# Fitting an antibody to an acidic helical surface

A lone cysteine sits beside a glycine and a run of acidic side chains on a helical surface of an Acb2/Tad1 hairpin domain-containing protein from Alphaproteobacteria. This protein is our target, and the binder is an antibody Fv.

Target sequence: MAEFNSTDDKRAENSGARSKYRELTQHEKDLIDAVKKSGDCFIGEMRELIMEKSQASREFSLAITHMEDAVMRAVRGITQ

Starting design: VH: QVQLQESGPGLVKPSQTLSLTCSFSGFSLNAIFTRVGWIRQPSGKGLEWLAYINYQGNTAYNPSLKSRLTISKDTSKNQVSLKITSVTAADTAVYFCARSQFGIYDYWGQGTLVTVSS VL: DIQMTQSTSSLSASVGDRVTITCRASQRIGNELAWYQQKPGKAVKLLIYYASSLQSGVPSRFSGSGSGTDYTLTISSLQQEDFATYFCQQSYSFPKTFGQGTKLEIK

Computed backbone of the complex, before any changes:
């Protein structure tokens, strides 16, 4: 998601630019990675359950959609 | 240390049943979210997913082969077996077993060649 | 079935080169894509899962990107040990399917 660098990132927020973003700390990058991996694992398991219990596939598909939203919100919270 | 090893007959005659065993160590099939599956590769060709069995004994099969496949487990022996009935030359391939977690095959065996020939 | 297409079957590159291997799915797969490395006589090795997550023990010169239907594996600085065949695989839909592979040859 967000890009990190030792001088400037994908979009600068320092004196040379009117960027609206900031550099993420390594800790914030690690938290974002962990949250995304947790969401991916949850979604991956729902995909397997869709294959194994097709009569409940609607419920698992909704769970995937809600997890995608949850991850997006968590990342937004980490970066504030 | 996760390890998987396939064993099979090497040579099988057409119309017979191919039986394969995956023996593994470093994990238990009872571990939640764990699956063991089979993938095959004909010589010089791509990989074809066949089946898996999960920690609860639920199975999934490739629909194109489902009528000929049976996957089973023996959790106490850390083994998963695959049977393929009515084999033909098209079933000649290297057969791999692999552990899956969350839909991703993270550890594979080295494969065992099975040749279907008169 | 979701078809996974690797448009290049063989690539040649030199040590130190940046190499990109592409994979296209016949429909959107929700980033449920993995990259594998296969060397002759060895077990297949997982490199990347969920399109961009690096598997533990895999060198950081490997990275994955993409979304929707278009995905890439990048090796930022090719090493001698990277001679292998690379496969993508989707786990979005049943049955699970693989690309046909891209063989990477090192000069």
């Amino acid at each position: 998601m967000a890009e990190f660098n030792s001088t400037d990132d994908k979009r600068a927020e320092n004196s040379g630019a009117r960027s609206k973003y900031r550099e993420l700390t390594q800790h914030e990058k690690d938290l974002i990675d962990a949250v995304k991996k947790s969401g991916d694992c949850f979604i991956g398991e729902m995909r397997e359950l869709i294959m194994e219990k097709s009569q409940a596939s609607r419920e698992f598909s909704l769970a995937i959609t809600h997890m995608e939203d949850a991850v997006m919100r968590a990342v937004r919270g980490i970066t504030q | 240390q996760v390890q998987l090893q396939e064993s099979g007959p090497g040579l099988v005659k057409p119309s017979q049943t191919l039986s394969l065993t995956c023996s593994f160590s470093g994990f238990s099939l009872n571990a939640i979210f764990t699956r063991v599956g089979w993938i095959r590769q004909p010589s010089g060709k791509g990989l074809e997913w066949l089946a898996y069995i999960n920690y609860q004994g639920n199975t999934a099969y490739n629909p194109s082969l489902k009528s000929r496949l049976t996957i089973s487990k023996d959790t106490s022996k850390n083994q998963v077996s695959l049977k393929i009935t009515s084999v033909t030359a098209a079933d000649t391939a290297v057969y791999f077993c692999a552990r899956s977690q969350f839909g991703i095959y993270d550890y594979w065996g080295q494969g065992t060649l099975v040749t279907v020939s008169s | 079935d979701i078809q996974m297409t690797q448009s290049t079957s063989s690539l040649s590159a030199s040590v130190g080169d940046r190499v990109t291997i592409t994979c296209r799915a016949s429909q959107r797969i929700g980033n449920e894509l993995a990259w594998y490395q296969q060397k002759p006589g060895k077990a297949v090795k997982l490199l990347i899962y969920y399109a961009s997550s690096l598997q533990s023990g895999v060198p950081s010169r490997f990275s994955g990107s993409g979304s929707g239907t278009d995905y890439t594996l990048t090796i930022s600085s090719l090493q001698q040990e990277d001679f292998a065949t690379y496969f993508c695989q989707q786990s979005y839909s049943f049955p699970k399917t693989f690309g046909q592979g891209t063989k990477l040859e090192i000069k």

All structures and binding effects here are model predictions, and experiments might show otherwise. Numbering is sequential along each chain, not by an antibody scheme. Binder residues are marked heavy or light, and unmarked residues are the target's.

At the start, the heavy chain faces C41 and the glutamates E45, E48 and E52, while the light chain reaches from D40 to M51. Each variant is made from the parent, the best design so far, and its swaps carry forward only if it outranks that parent.

## Light Y92L

Light Y92, in CDR-L3, rests against R47. What does a leucine here do to binding?

Predicted binding is essentially unaltered. Leucine also lies against R47, which suggests that this contact does not need an aromatic ring.

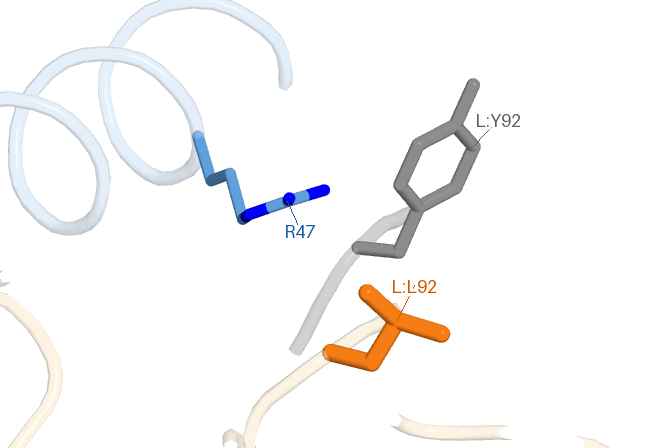
Light Y92L beside R47, with the old side chain gray, the new one orange and target residues blue. Throughout, dashed lines are the polar contacts of just the one model drawn; the text goes by what most predictions agree on, which may be fewer bonds.

## Heavy R35N/Y52A and light F94R

Heavy R35, in CDR-H1, forms salt bridges with E45, E48 and E52. Heavy Y52, in CDR-H2, hydrogen-bonds to E48 and E52, and light F94, in CDR-L3, touches M51. Where does a variant with asparagine, alanine and arginine in their respective places rank?

Below the parent in predicted binding. No reliable pose emerges, so lost bonds to the glutamates are only a plausible cause, and no single swap can be blamed.

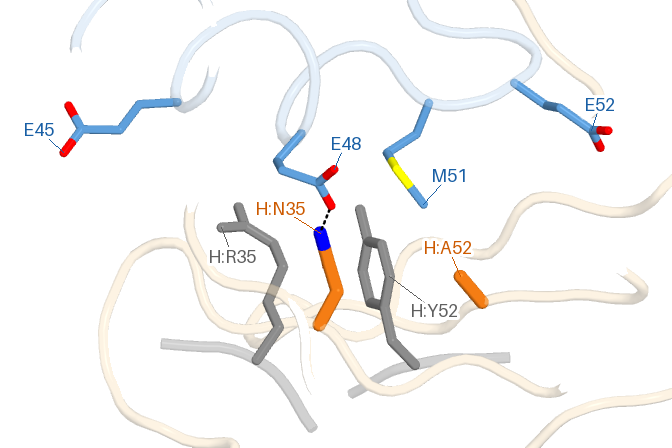
Heavy R35N/Y52A with E45, E48, M51 and E52.

## Light E32F

Light E32, in CDR-L1, makes a salt bridge with R47. Is phenylalanine harmful or helpful here?

Helpful, the model predicts, and this variant becomes the parent. The pose shifts, the ring settles on I43 and G44, and heavy N54 and N58 now press against E52. Glycine has no side chain, so G44 probably leaves room for a ring to lie close to the helix. Removing a negative charge near an acidic surface may also help.

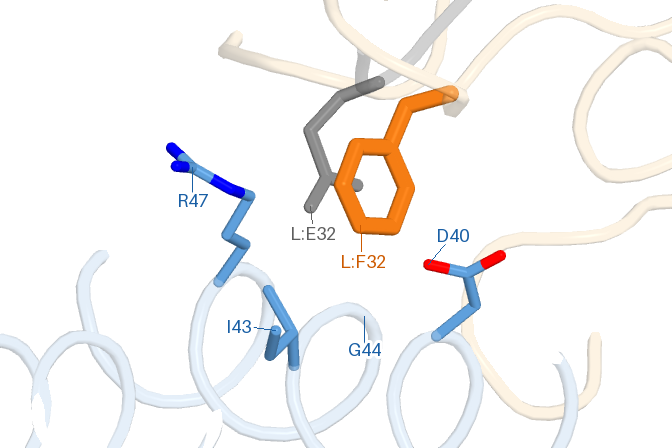
Light E32F with D40, I43, G44 and R47.

## Light F94L

In the new parent, light F94 touches E48 and M51. How does binding respond to leucine?

It is expected to stay about the same. Leucine keeps the M51 contact as the pose adjusts, so a smaller hydrophobic side chain seems sufficient.

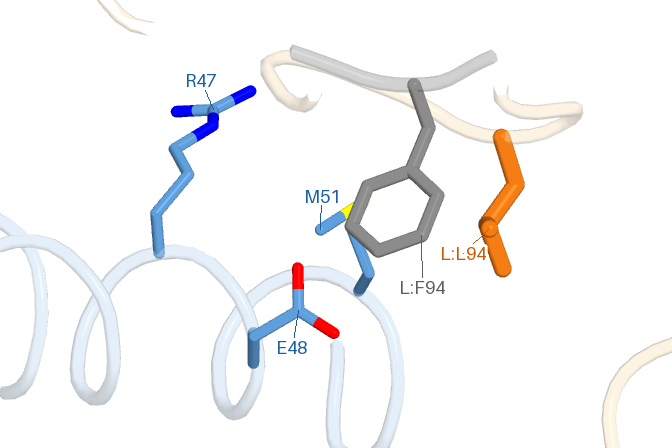
Light F94L with R47, E48 and M51.

## Heavy F102Y

Heavy F102, in CDR-H3, lies against C41. How should a tyrosine variant rank?

Level with the parent in predicted binding. The ring still meets C41, and the added hydroxyl appears to find no steady partner.

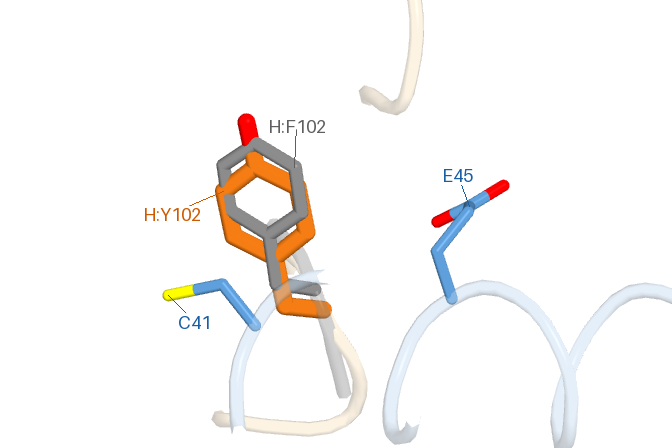
Heavy F102Y with C41 and E45.

## Heavy R35K/G103R and light Y92E

Heavy R35 pairs with E45 and E52, heavy G103 in CDR-H3 grazes E48, and light Y92 holds R47 through packing and a backbone hydrogen bond. Do lysine, arginine and glutamate, respectively, help or harm the complex?

They are predicted to harm it greatly. Heavy K35 pairs with E45 and E48, light E92 pairs with R47, and heavy R103 presses on G44 and E48. However, the pose moves and heavy F102 leaves C41. Crowding by the new arginine is one possible cause, though the swaps cannot be separated here.

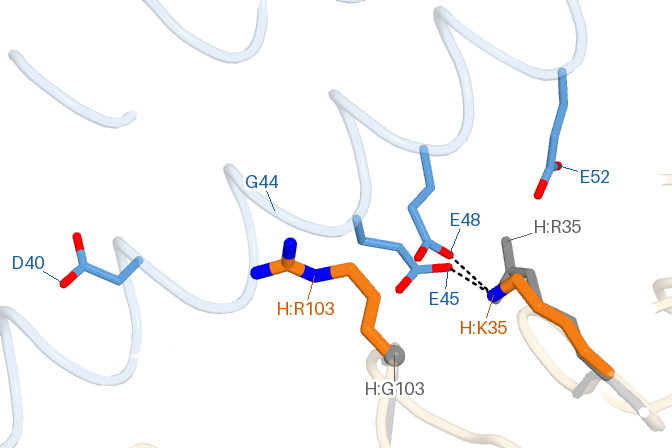
Heavy R35K/G103R with G44, E45, E48 and E52, the parent overlaid on the new pose.

## Light Y50K

Light Y50, in CDR-L2, lies across D40 and C41. What is the effect of lysine?

Predicted binding suffers. Lysine gains a salt bridge to D40 but gives up C41, suggesting that the ring's broad contact is worth more than the charge pair.

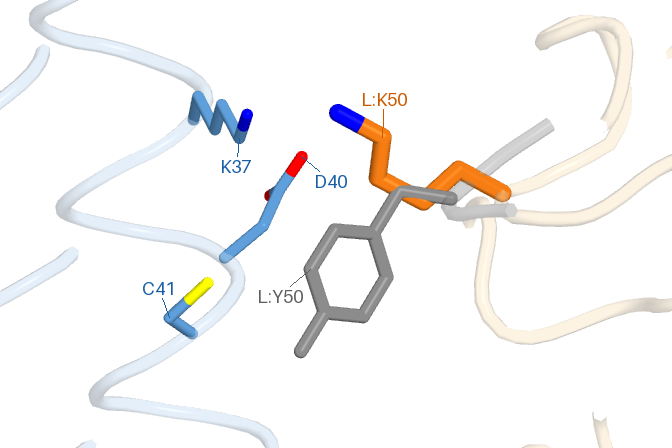
Light Y50K with K37, D40 and C41.

## Heavy R35Y/N58E and light S91T

Heavy R35 bridges E45 and E52, heavy N58 in CDR-H2 touches E52, and light S91 in CDR-L3 only brushes E48. Where do tyrosine, glutamate and threonine, in that order, leave the design?

Far below the parent in predicted binding, with no dependable pose to inspect. Removing a positive charge and adding a negative one near the glutamates could plausibly explain the drop.

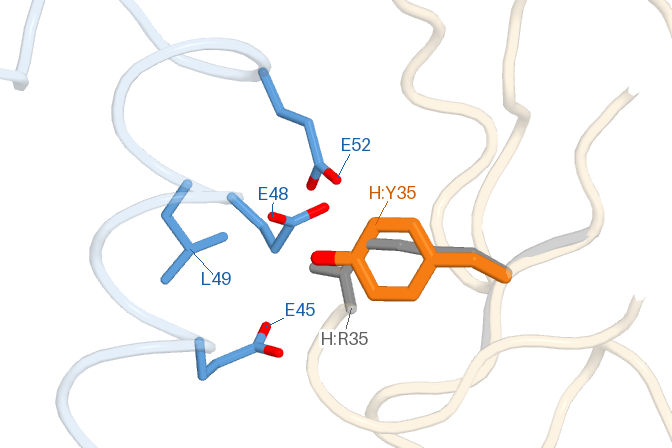
Heavy R35Y with E45, E48, L49 and E52, the variant overlaid on the parent's pose.

## Heavy Y52V and light F32Y/Y50W

Heavy Y52 bonds to E48 and E52, light F32 covers I43 and G44, and light Y50 covers D40 and C41. Is replacing them with valine, tyrosine and tryptophan harmful or helpful?

Neither, as the computed effect is roughly neutral. Valine hardly reaches E52, tyrosine keeps I43, and tryptophan keeps D40 and C41. In the shifted pose heavy R35 gains a salt bridge to E48, which may offset the losses.

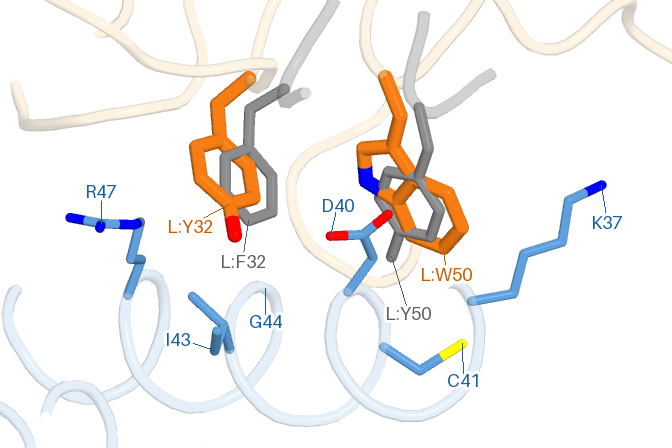
Light F32Y/Y50W with D40, C41, I43 and G44.

## Heavy R35G

Heavy R35 lies along E48 while pairing with E45 and E52. What happens when glycine takes its place?

Predicted binding suffers badly. Glycine makes no lasting contact, the pose shifts, and heavy Y52 and N54 lose their hydrogen bonds to E52. This single swap suggests that the arginine both complements the target's charge and keeps its neighbours in position.

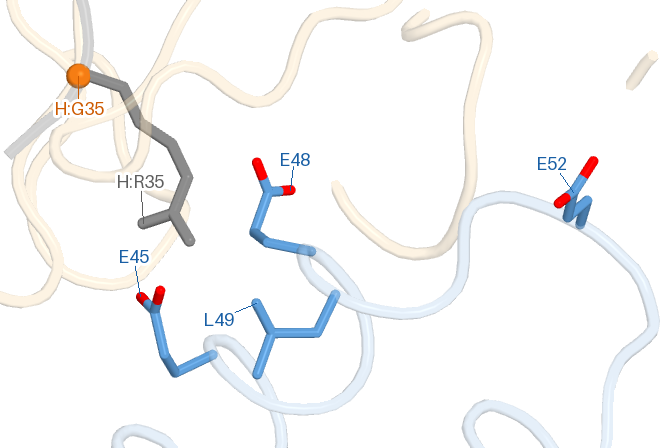
Heavy R35G with E45, E48, L49 and E52.

## Heavy F102M

Heavy F102 meets C41 with its ring. How does a flexible methionine compare?

It ranks level with the parent in modelled binding. With a shift in pose, methionine touches both C41 and E45, so covering the cysteine apparently does not require a ring.

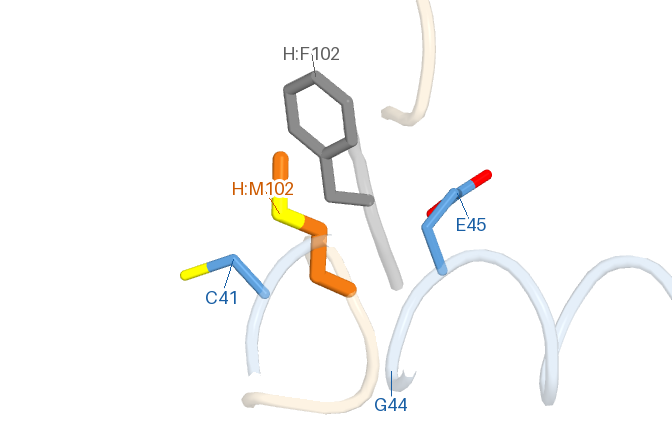
Heavy F102M with C41, G44 and E45.

## Heavy Y52K

Heavy Y52 both touches and hydrogen-bonds to E48 and E52. Does lysine help or harm?

Neither, by prediction. Lysine forms salt bridges with both glutamates and reaches M51, while heavy N58 loses E52 and light F94 loses E48. Those losses, and the cost of stripping water from charged groups, may cancel the gain.

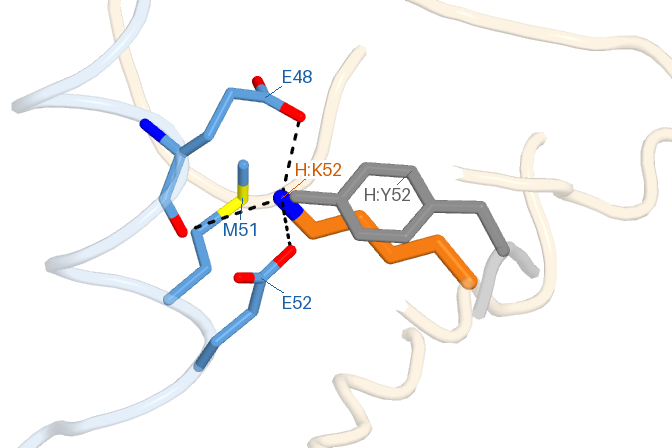
Heavy Y52K with E48, M51 and E52.

## Light N31K

Light N31, in CDR-L1, hydrogen-bonds to D40. What does lysine do to binding here?

Computed binding hardly changes. A salt bridge replaces the hydrogen bond, but the pose moves and heavy N54 lets go of E52, perhaps making an even trade.

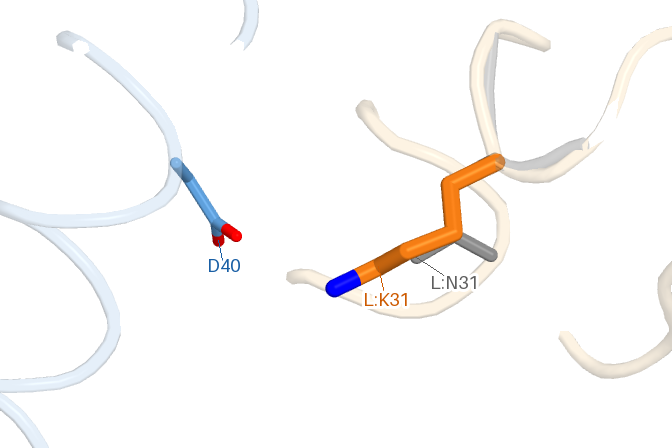
Light N31K with D40, the parent overlaid on the new pose.

## Heavy T34F/G103R and light S53T

Heavy T34, in CDR-H1, has no stable contact with the target. Heavy G103 just reaches E48, and light S53, in CDR-L2, skims K37. How do phenylalanine, arginine and threonine rank in these places?

Far below the parent in predicted binding. Heavy F34 finds no steady partner, light T53 bonds to K37, and heavy R103 lies on G44 and E48 while bonding to the backbone of C41. The pose shifts, taking heavy F102 off C41 and light F32 off I43. Both variants carrying heavy G103R lose that C41 contact, which casts suspicion on the bulky arginine without isolating it.

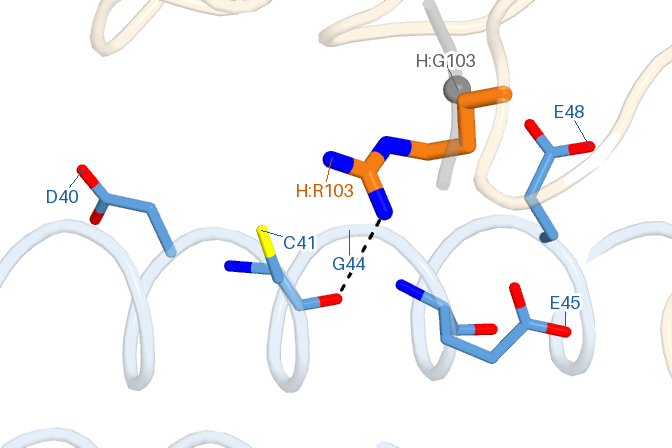
Heavy G103R with C41, G44, E45 and E48.

## Light F32Y

Light F32 sits on I43 and G44. Is tyrosine, with no accompanying swap, harmful or helpful?

Harmful, in the model. It hydrogen-bonds to D40 and keeps I43 but leaves G44, and light N31 loses its own bond to D40. The hydroxyl may draw the ring out of place, a cost that the other swaps in the earlier neutral combination perhaps offset or avoid.

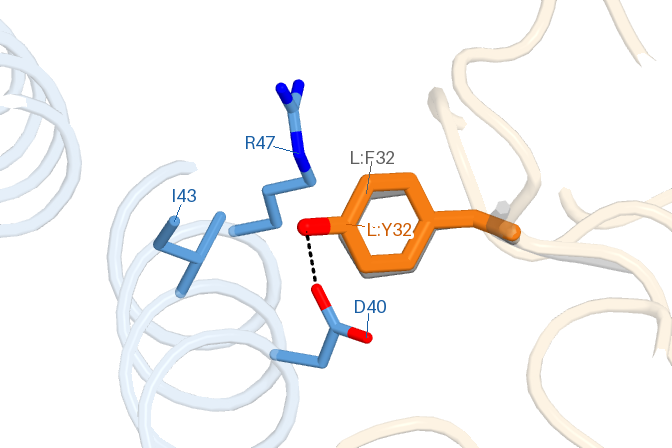
Light F32Y with D40, I43 and R47, the parent overlaid on the new pose.

## Light Y92E

Light Y92 rests on R47 and shares a backbone hydrogen bond with it. What effect does glutamate have on its own?

Predicted binding weakens. A salt bridge to R47 replaces both interactions. Since leucine is tolerated here in the starting design, nonpolar packing seems to matter more than matching the arginine's charge.

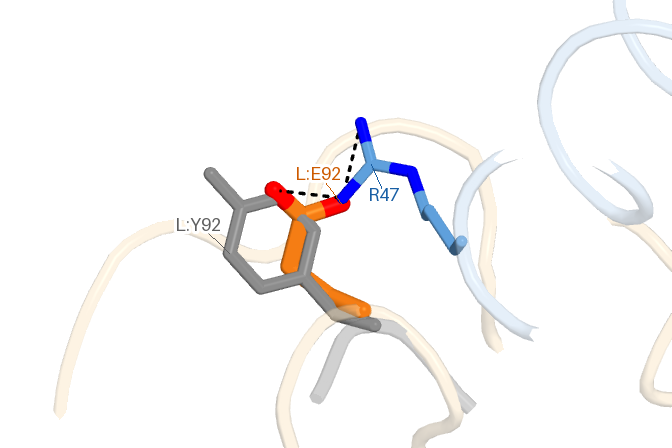
Light Y92E with R47, the parent overlaid on the new pose.

## Heavy Y52H/F102H and light F94L

Heavy Y52 bonds to E48 and E52, heavy F102 covers C41, and light F94 touches E48 and M51. Where does a variant with two heavy-chain histidines and a light-chain leucine rank?

Above the parent in predicted binding, so all three swaps are kept. Heavy H52 retains the E52 bond, heavy H102 stays on C41 and adds a hydrogen bond to E45, and light L94 holds M51. Heavy R35 also regains its salt bridge to E48. Compact polar rings may suit this acidic surface, but although light F94L alone is neutral, neither histidine is tested separately, so the credit belongs to the combination.

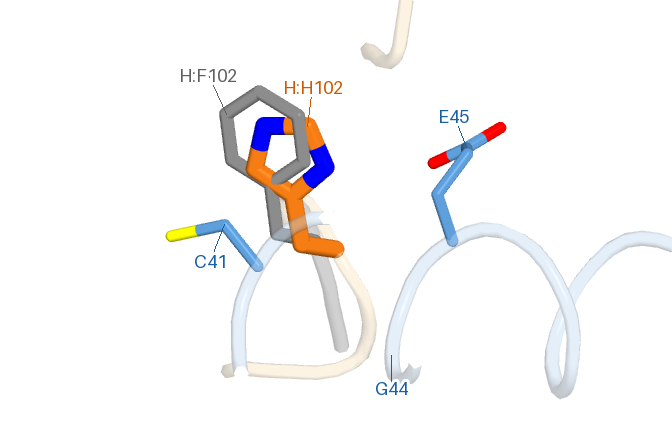
Heavy F102H with C41, G44 and E45.

## The resulting design

The best design overall carries heavy Y52H/F102H and light E32F/F94L. Its predicted binding is far better than that of the starting design, and its interface is modelled with moderate confidence.

Final sequence: VH: QVQLQESGPGLVKPSQTLSLTCSFSGFSLNAIFTRVGWIRQPSGKGLEWLAHINYQGNTAYNPSLKSRLTISKDTSKNQVSLKITSVTAADTAVYFCARSQHGIYDYWGQGTLVTVSS VL: DIQMTQSTSSLSASVGDRVTITCRASQRIGNFLAWYQQKPGKAVKLLIYYASSLQSGVPSRFSGSGSGTDYTLTISSLQQEDFATYFCQQSYSLPKTFGQGTKLEIK

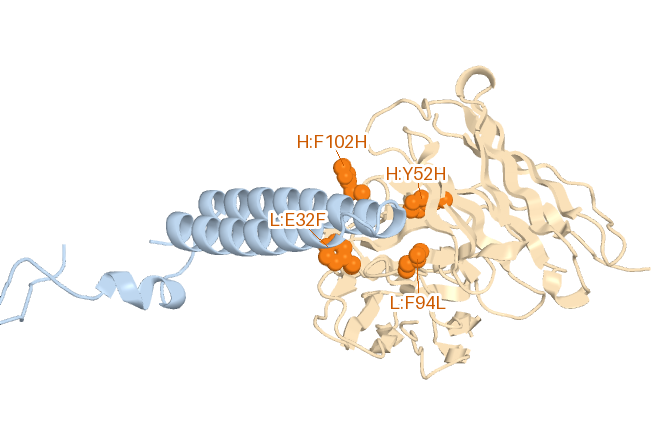
The whole final complex, with the target pale blue, the binder pale orange and side chains that differ from the start as orange spheres.

## What this target wants

The predictions favor an arginine at heavy 35, facing E45, E48 and E52, and every variant that replaces it fares worse. Nearby, heavy 52 tolerates varied side chains, and heavy 102 accepts several that cover C41. Histidines at both belong to the best combination.

On the light chain, the predictions favor packing: phenylalanine at light 32 over I43 and G44, an aromatic ring at light 50 over D40 and C41, tyrosine or leucine at light 92 against R47, and leucine or phenylalanine at light 94 against M51.

They argue against a lone swap to tyrosine at light 32 and, less certainly, against arginine in place of the glycine at heavy 103. They also discourage trading packing for a salt bridge, as with glutamate at light 32 or 92 or lysine at light 50. Charged as this surface is, no single swap that gives the replaced position a new salt bridge improves predicted binding.